Scientist: How does a small helical binder grip a surface where oily and aromatic side chains lie among acids and bases? It has to cover the former without stranding the charges. Our target is MazG nucleotide pyrophosphohydrolase from Cellulosilyticum.

The target sequence is MGLVELYQSYSEINRDYMTFIEETVSIDFKNNQPEEILQLLTQAKKGFEELIAASNEIELREADETNFKDLKYLLVDALFLAIDLLDFYKAGEEGRFKMRVLNHLNKKRRAEMFNEANQMGCPIKQM

The starting binder, 63 residues long, is SPPPPEDPETIREWMREYLEQELRDTIDYLADYEKRGGPSPDLIRVAELRMALIRELLARLDQ

Computed backbone of the complex, before any changes:
């Protein structure tokens, strides 16, 4: 797996994952079965874990090192969120789950502003 | 709101503030979990990896 494929895989998993948790929070958990929430969060966690493991085997050009480090941060951040949300949900702490998601979305919006100015989240432009 | 200016120094300052807040949040989060009997081993490991990466990114900004 190369750096481009790693970024694409991250983006696909994260898009589905973020769409799901945003919807879940926006409707205050009313349209989801607990098994559905647990299954999606567990699958996202596993997906990010597999991508982090794959990232350790990528052969990097020197020119890709900055973009790779940035992508690795995104992977680890996404995994951290998934574990957090799983822990909160299993503990019945829906209020903390919601706050964690809202905080993440606010930070993502700030990161996107930075990323557009700095192109941080698009490591494949030179590929 | 309008996008931030694209001058390099302003971009660096925004990134530093973002990363410093992320580092503090992770530290505070682990401290909170320790008070409640400790988080899972998975969470500790990932949080420590996250902090190490943030510190590397902050060091890059100082170059």
């Amino acid at each position: 797996m190369g750096l481009v494929e790693l970024y694409q895989s991250y983006s696909e998993i994260n898009r589905d994952y973020m769409t799901f948790i945003e919807e879940t929070v926006s409707i205050d958990f009313k349209n989801n079965q607990p098994e559905e929430i647990l299954q999606l969060l567990t699958q996202a966690k596993k997906g990010f874990e597999e991508l982090i493991a794959a990232s350790n085997e990528i052969e990097l050009r020197e020119a890709d090192e900055t973009n790779f480090k940035d992508l690795k941060y995104l992977l680890v951040d996404a995994l951290f969120l998934a574990i957090d949300l799983l822990d909160f949900y299993k503990a019945g702490e829906e209020g903390r789950f919601k706050m964690r998601v809202l905080n993440h979305l606010n930070k993502k919006r700030r990161a996107e502003m930075f990323n557009e100015a700095n192109q941080m989240g698009c490591p494949i432009k030179q590929m | 709101s309008p996008p931030p200016p694209e001058d390099p120094e302003t971009i660096r300052e925004w990134m530093r503030e973002y990363l410093e807040q992320e580092l503090r949040d992770t530290i505070d989060y682990l401290a909170d979990y320790e008070k409640r009997g400790g988080p899972s081993p998975d969470l500790i490991r990932v949080a420590e990896l996250r902090m190490a990466l943030i510190r590397e990114l902050l060091a890059r900004l100082d170059q």

Colleague: Every structure and outcome here is a prediction, with no measured affinity behind it.

Scientist: What happens to the binder with valine in place of Ile11 and tyrosines in place of Glu22 and Thr26?

Colleague: It scores far below the start, with no reliable placement on the target. Originally, Ile11 rests on the target's Phe114, while Glu22 hydrogen-bonds to Tyr73 and pairs with Lys107. Tyrosine cannot supply that charge, though any of these mutations could be responsible.

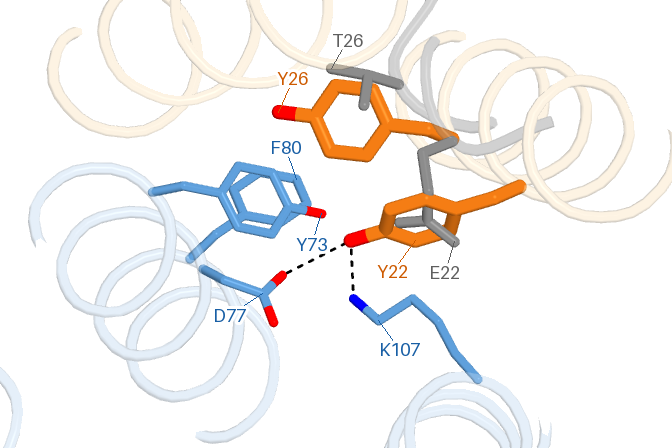
Tyrosines in place of Glu22 and Thr26 near Tyr73, Phe80 and Lys107, with old side chains gray, new ones orange and target residues blue. The close-ups each come from a single predicted structure, whose polar contacts are dashed; the text goes by what most predictions agree on, which may be fewer bonds.

Scientist: And glutamine in place of Leu49, on the binder's second helix?

Colleague: Predicted binding is essentially unchanged, so the start remains the working design. Leucine leans on the target's Val76 and glutamine only grazes it, suggesting that this contact contributes little.

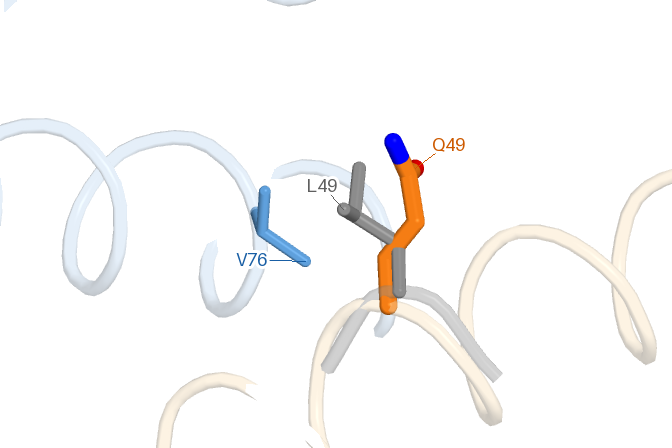
Glutamine in place of Leu49, beside the target's Val76.

Scientist: What about arginine in place of Leu43?

Colleague: Predicted binding is greatly reduced. Arginine forms salt bridges with the target's Asp84 and Asp87 and keeps touching Ile83, but gives up leucine's contact with Phe80. Exposed charge pairs apparently cannot repay the loss of that hydrophobic fit.

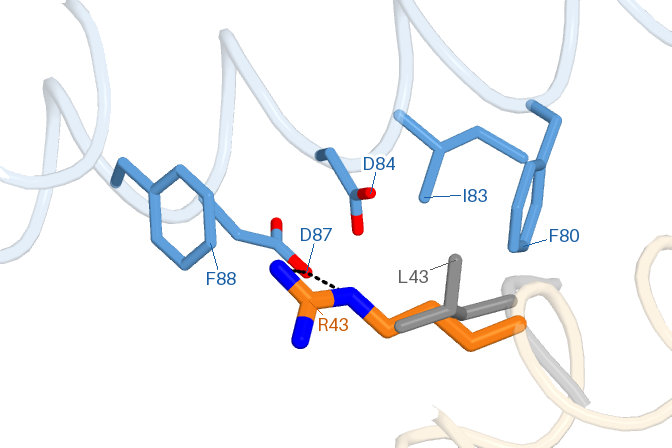
Arginine in place of Leu43, with the target's Phe80, Ile83, Asp84 and Asp87.

Scientist: Suppose the first helix has alanine in place of Met15 and glutamine in place of Glu22.

Colleague: That scores below the working design. Alanine hardly reaches the target's Phe114, which methionine covered. Glutamine still lies against Lys107 but loses the salt bridge and the hydrogen bond to Tyr73. Either loss could matter.

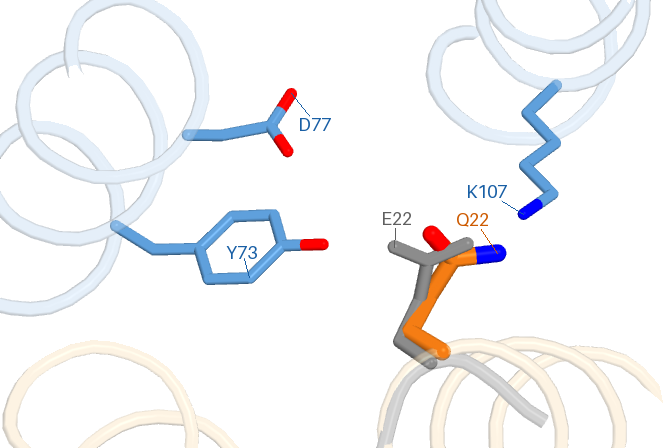
Glutamine in place of Glu22, near the target's Tyr73, Asp77 and Lys107.

Scientist: How about phenylalanine in place of Tyr29, valine in place of Ala47 and aspartate in place of Glu56?

Colleague: Predicted binding is sharply reduced, and the complex is too uncertain to interpret. Phenylalanine lacks the hydroxyl that bonded to the target's Asp84, valine adds bulk near Phe80, and aspartate shortens the reach toward Lys69. Their effects cannot be separated.

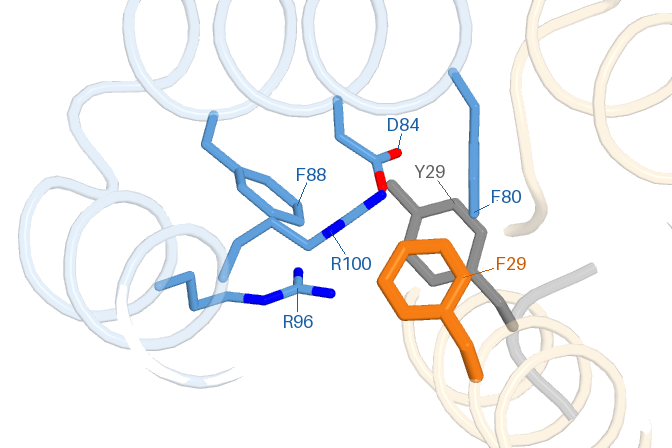
Phenylalanine in place of Tyr29, with the target's Phe80, Asp84 and Phe88.

Scientist: What of aspartate in place of Glu6, with isoleucine in place of Asp25?

Colleague: The design scores about level, and neither mutation is kept. Loop position 6 trades the target's Ala117 for a faint touch on Asn118, and position 25 loses its salt bridge to Lys107. Those contacts may be dispensable, or offset by a new pairing of the binder's Arg45 with the target's Glu49.

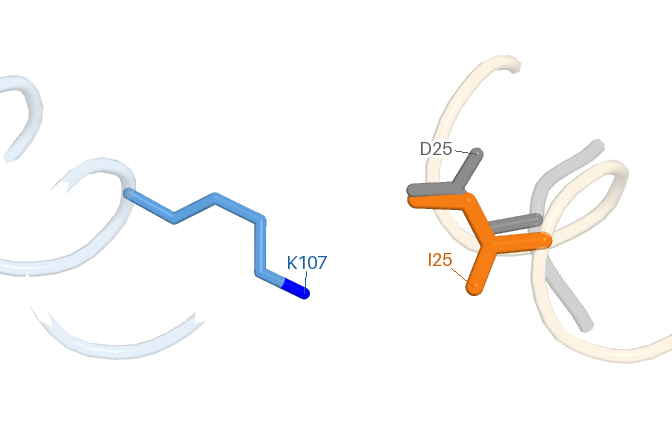
Isoleucine in place of Asp25, near the target's Lys107.

Scientist: And tyrosine in place of Pro4, with valine in place of Glu56?

Colleague: This falls far below the working design, with no dependable binding arrangement. Pro4 sat on the target's Met113, and Glu56 paired with Lys69. Valine removes that charge and suits helices less well, but the loop mutation could also contribute.

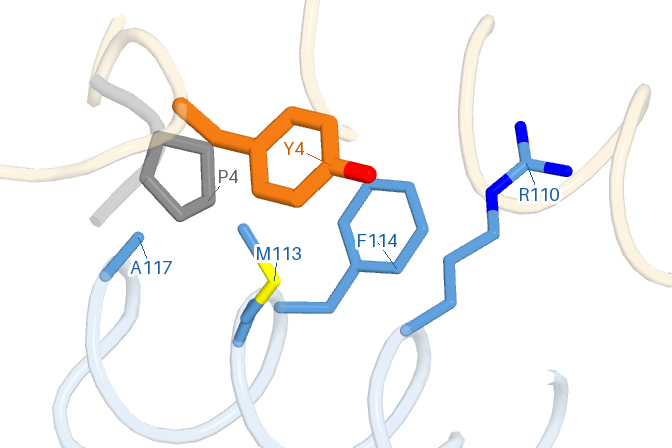
Tyrosine in place of Pro4, near the target's Met113, Phe114 and Ala117.

Scientist: What does lysine in place of Arg50 do?

Colleague: Predicted binding is improved, and this becomes the working design. Lysine keeps the salt bridge to the target's Asp77 and the contact with Phe80. It leaves Val76 and lies against Tyr73 instead of hydrogen-bonding to it, while the binder's Leu53 also reaches that ring. The slimmer side chain may let the helix settle better.

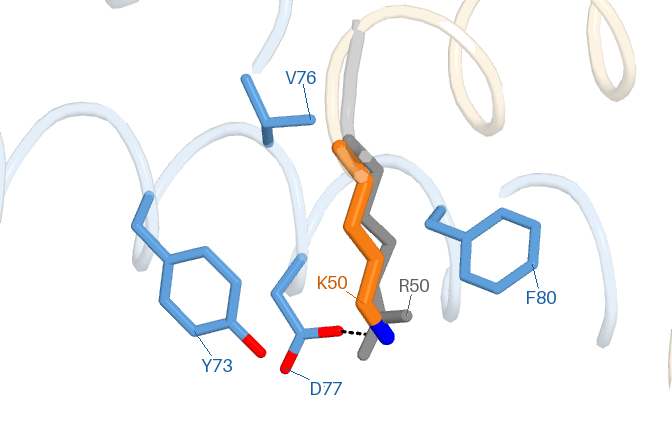
Lysine in place of Arg50, among the target's Tyr73, Val76, Asp77 and Phe80.

Scientist: From there, what about histidine in place of Met15 and aspartate in place of Glu22?

Colleague: It scores above the working design, and both mutations carry forward. Histidine presses against the target's Phe114 and Met120, which methionine was only brushing. Aspartate preserves the bonds to Tyr73 and Lys107, and the binder's Tyr18 gains contact with both. Closer packing may outweigh the salt bridges lost at the binder's Asp25 and Arg60, though neither mutation earns sole credit.

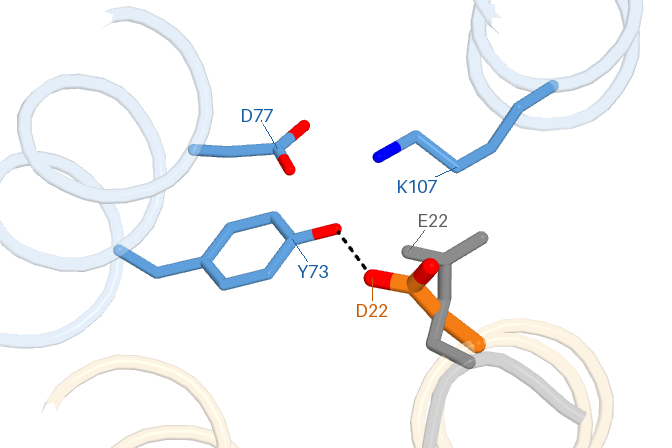
Aspartate in place of Glu22, with the target's Tyr73, Asp77 and Lys107.

Scientist: Now take isoleucine in place of Pro4 and phenylalanine in place of Ala47.

Colleague: Predicted binding is reduced. Isoleucine makes fuller contact with the target's Ala117, and phenylalanine meets Phe80, as alanine already did. However, the binder's Thr26 loses Phe80 and Val46 loses Ile83, so the larger ring may be crowding its neighbours.

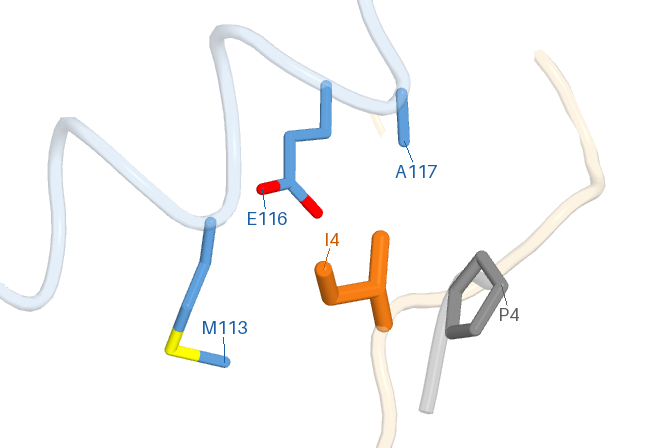
Isoleucine in place of Pro4 near the target's Met113 and Ala117, with the old binder overlaid on the new pose.

Scientist: How does it fare with asparagine in place of His15 and glutamate in place of Tyr18?

Colleague: It scores below the working design, and the binder shifts position. Asparagine retains the target's Phe114 but loses Met120. Glutamate pairs with Arg110, whereas tyrosine bonded to Tyr73 and spanned Lys107, Ala111 and Phe114. A salt bridge seems a poor substitute for that broad aromatic contact.

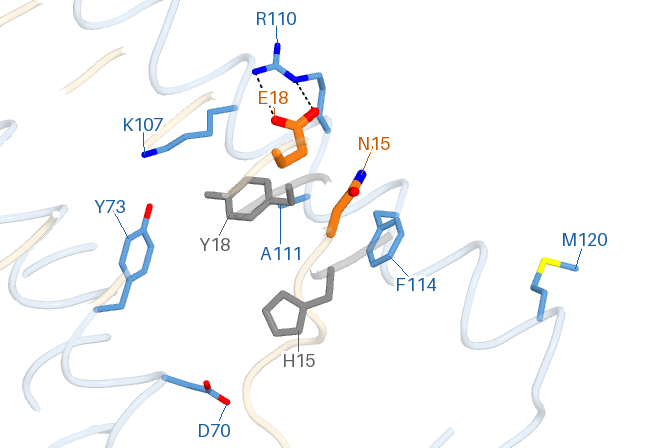
Glutamate in place of Tyr18 and asparagine in place of His15, near the target's Tyr73, Arg110, Phe114 and Met120.

Scientist: Consider threonine in place of Trp14, tyrosine in place of Ser40 and tryptophan in place of Glu56.

Colleague: Predicted binding is heavily reduced. The binder moves, and none of the new side chains holds a lasting contact. Gone are Trp14's packing on the target's Phe114, the hydrogen bond from Ser40 in the loop to Asp87, and Glu56's pairing with Lys69.

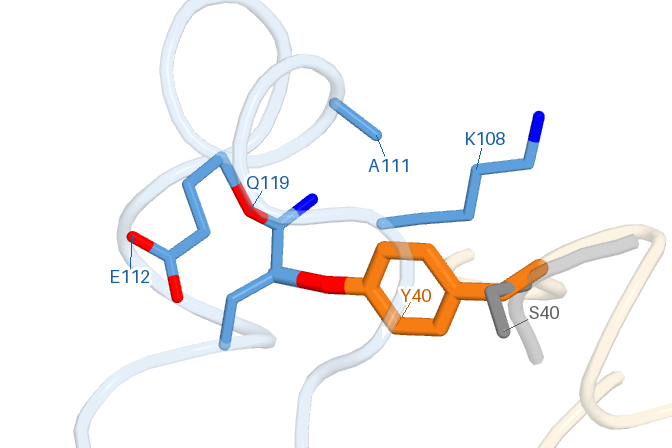
Tyrosine in place of Ser40, with the target's Lys108, Ala111 and Glu112 and the old binder overlaid on the new pose.

Scientist: What about tyrosine in place of Ser1, glutamine in place of Tyr29 and aspartate in place of Lys50?

Colleague: That scores far below the working design and yields no trustworthy complex. Ser1 had no stable partner, but Tyr29 covered the target's Phe80 and Lys50 paired with Asp77. Removing the ring and setting acid against acid are both plausible causes.

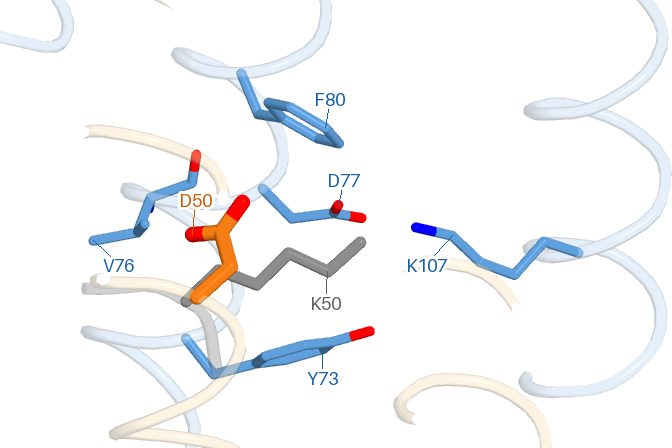
Aspartate in place of Lys50 near the target's Tyr73, Asp77 and Phe80, with the variant overlaid on the earlier pose.

Scientist: And asparagine in place of Ser1, methionine in place of His15 and tyrosine in place of Lys50?

Colleague: Predicted binding holds about steady, and the working design stays. Asparagine skims the target's Met113, while methionine keeps Phe114 without Met120. Tyrosine forfeits the Asp77 salt bridge but hydrogen-bonds to Tyr73 and Lys107 and lies across Val76 and Phe80. Position 50 can apparently do without a positive charge, at least in this combination.

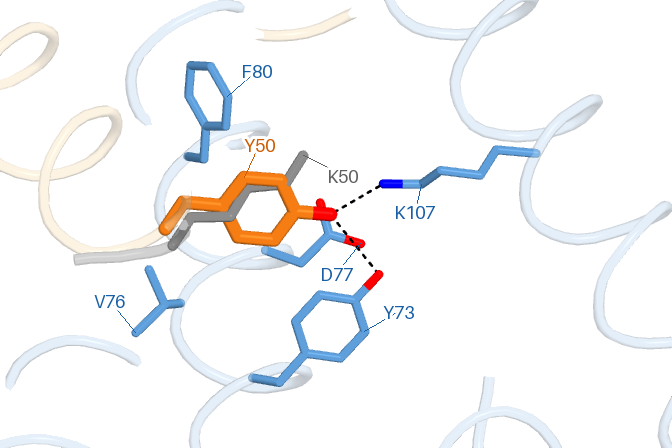
Tyrosine in place of Lys50, among the target's Tyr73, Val76, Asp77, Phe80 and Lys107.

Scientist: Suppose we have glutamine in place of Asp42, threonine in place of Val46 and glutamine in place of Leu49.

Colleague: Predicted binding is improved, making this the working design. Asp42 paired with the target's Lys45 but sat near its acidic Glu49. Glutamine hydrogen-bonds to both and touches Ile83, plausibly relieving repulsion. Threonine keeps valine's contacts with Leu79, Phe80 and Ile83, and the binder's Gln49 settles against Val76. That mutation made little difference alone earlier, and the gain here belongs to the set.

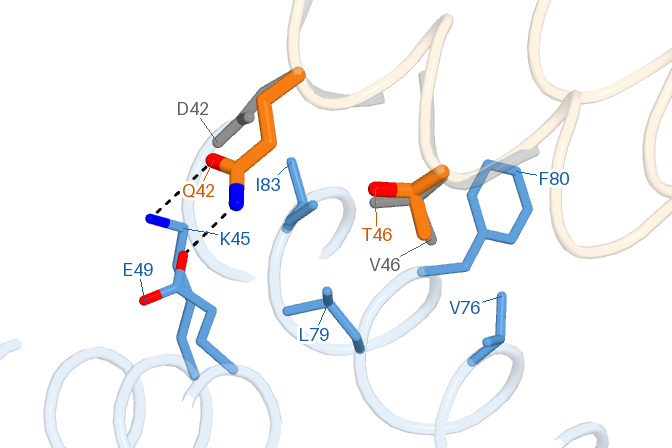
Threonine in place of Val46 and glutamine in place of Asp42, with the target's Lys45, Glu49, Leu79, Phe80 and Ile83.

Scientist: What follows from asparagine in place of Asp22 and serine in place of Leu57?

Colleague: The design scores below the working one. Asparagine keeps the hydrogen bond to the target's Tyr73 and avoids repelling Asp77, but loses the Lys107 salt bridge. Serine abandons leucine's packing on Lys69 and Tyr73. The binder's Tyr18 also leaves Tyr73, so reduced coverage of that ring may contribute.

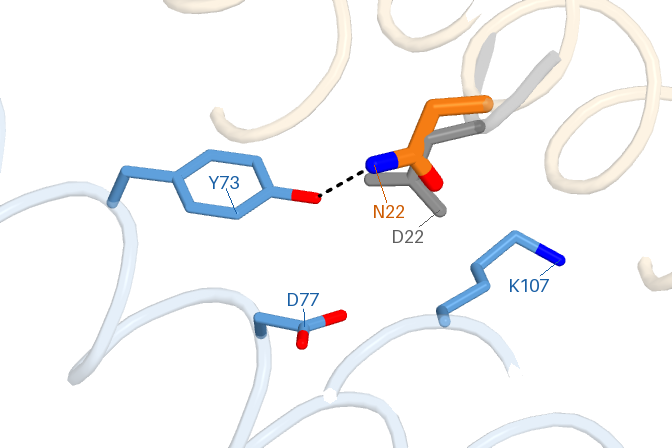
Asparagine in place of Asp22, near the target's Tyr73, Asp77 and Lys107.

Scientist: How about glutamine in place of Trp14, leucine in place of His15 and tryptophan in place of Gln49?

Colleague: Predicted binding is reduced, although the new tryptophan reaches the target's Ile52 and Lys72 as well as Val76. Glutamine loses Met113, leucine turns from Phe114 to Ile124, and the binder's Tyr18 also releases Phe114. Loosening that end probably costs more than the added contacts return.

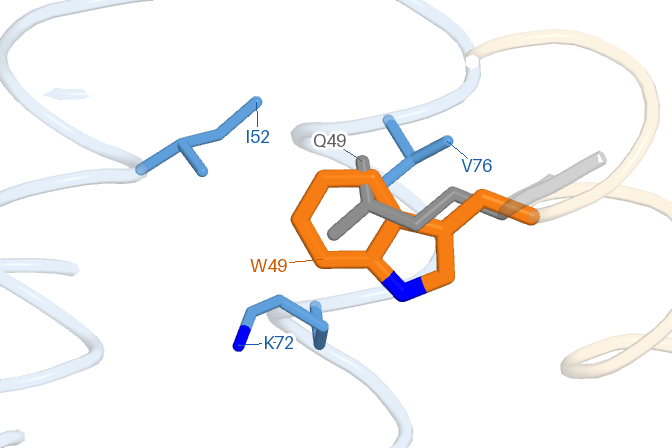
Tryptophan in place of Gln49, beside the target's Ile52, Lys72 and Val76.

Scientist: And phenylalanine in place of Tyr29, glutamate in place of Asp32 and aspartate in place of Arg36?

Colleague: This scores below the working design. Phenylalanine keeps the target's Phe80 and exchanges Arg100 for Asp84 and Phe88. The Arg96 salt bridge passes from position 32 to 36, which loses Glu93 and Phe88. The binder's Tyr33 also loses its hydrogen bond to Asp87, suggesting a disturbed polar network around the loop.

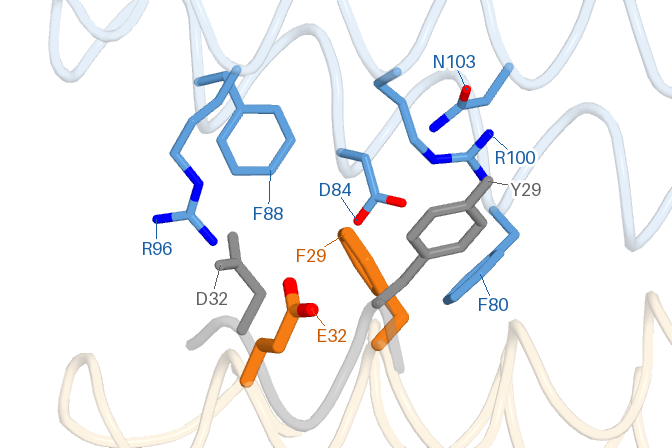
Phenylalanine in place of Tyr29 and glutamate in place of Asp32, near the target's Phe80, Asp84, Phe88 and Arg96.

Scientist: What about leucine in place of Ile11, glutamine in place of Leu53 and arginine in place of Ile54?

Colleague: Predicted binding is drastically reduced, with no credible docking. Ile11 fitted against the target's Phe114, Leu53 against Val76 and the stems of Lys69 and Lys72, and Ile54 against Tyr73. Putting polar and positive groups on that hydrophobic strip is a likely cause, though the reshaped position 11 may contribute.

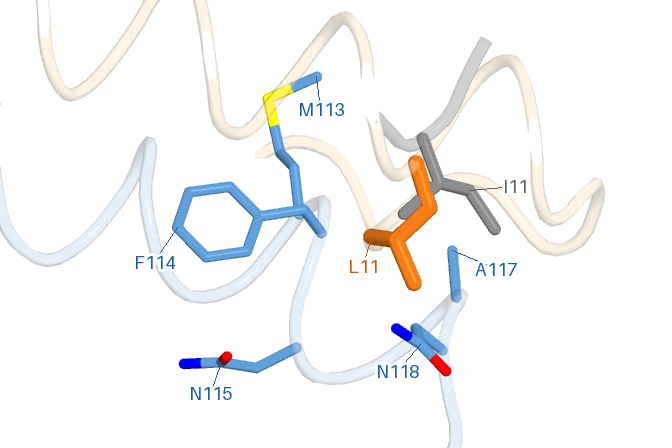
Leucine in place of Ile11 near the target's Phe114, Ala117 and Asn118, with the variant overlaid on the earlier pose.

Scientist: Which design comes out best overall?

Colleague: The one carrying His15, Asp22, Gln42, Thr46, Gln49 and Lys50. It scores far above the start, with a confidently predicted interface.

Its sequence is SPPPPEDPETIREWHREYLEQDLRDTIDYLADYEKRGGPSPQLIRTAEQKMALIRELLARLDQ

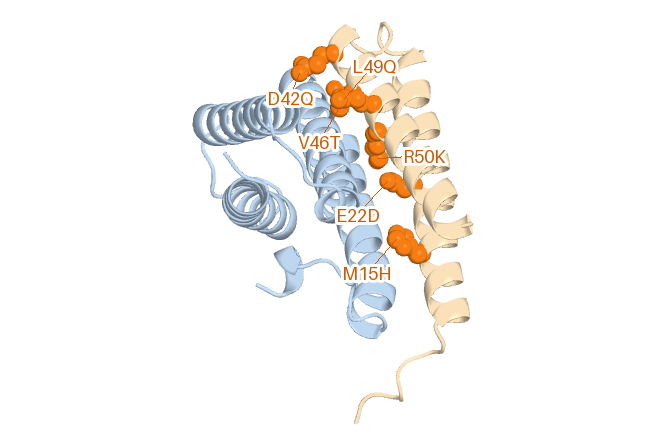
The final complex, with the target pale blue, the binder pale orange and side chains that differ from the start as orange spheres.

Scientist: So what does this target want from a binder?

Colleague: The predictions favor continuous packing along both binder helices. Ile11, Trp14, His15 and the aromatic Tyr18 gather around the target's Phe114. Tyr29, Leu43, Thr46 and a small Ala47 cover Phe80, while hydrophobic Leu53, Ile54 and Leu57 line the stretch from Lys69 to Val76.

Around that packing, they favor an acid at binder position 22 for Lys107, lysine at 50 for Asp77, a neutral amide at 42 between Lys45 and Glu49, and glutamate at 56 for Lys69. Much of this rests on combined mutations, so individual preferences remain tentative. The clearest thing to avoid is trading hydrophobic contact for charge pairs, as with arginine at 43. The predictions also caution against an acid at 50, bulk at 47, and stripping away the rings at 14, 18 and 29.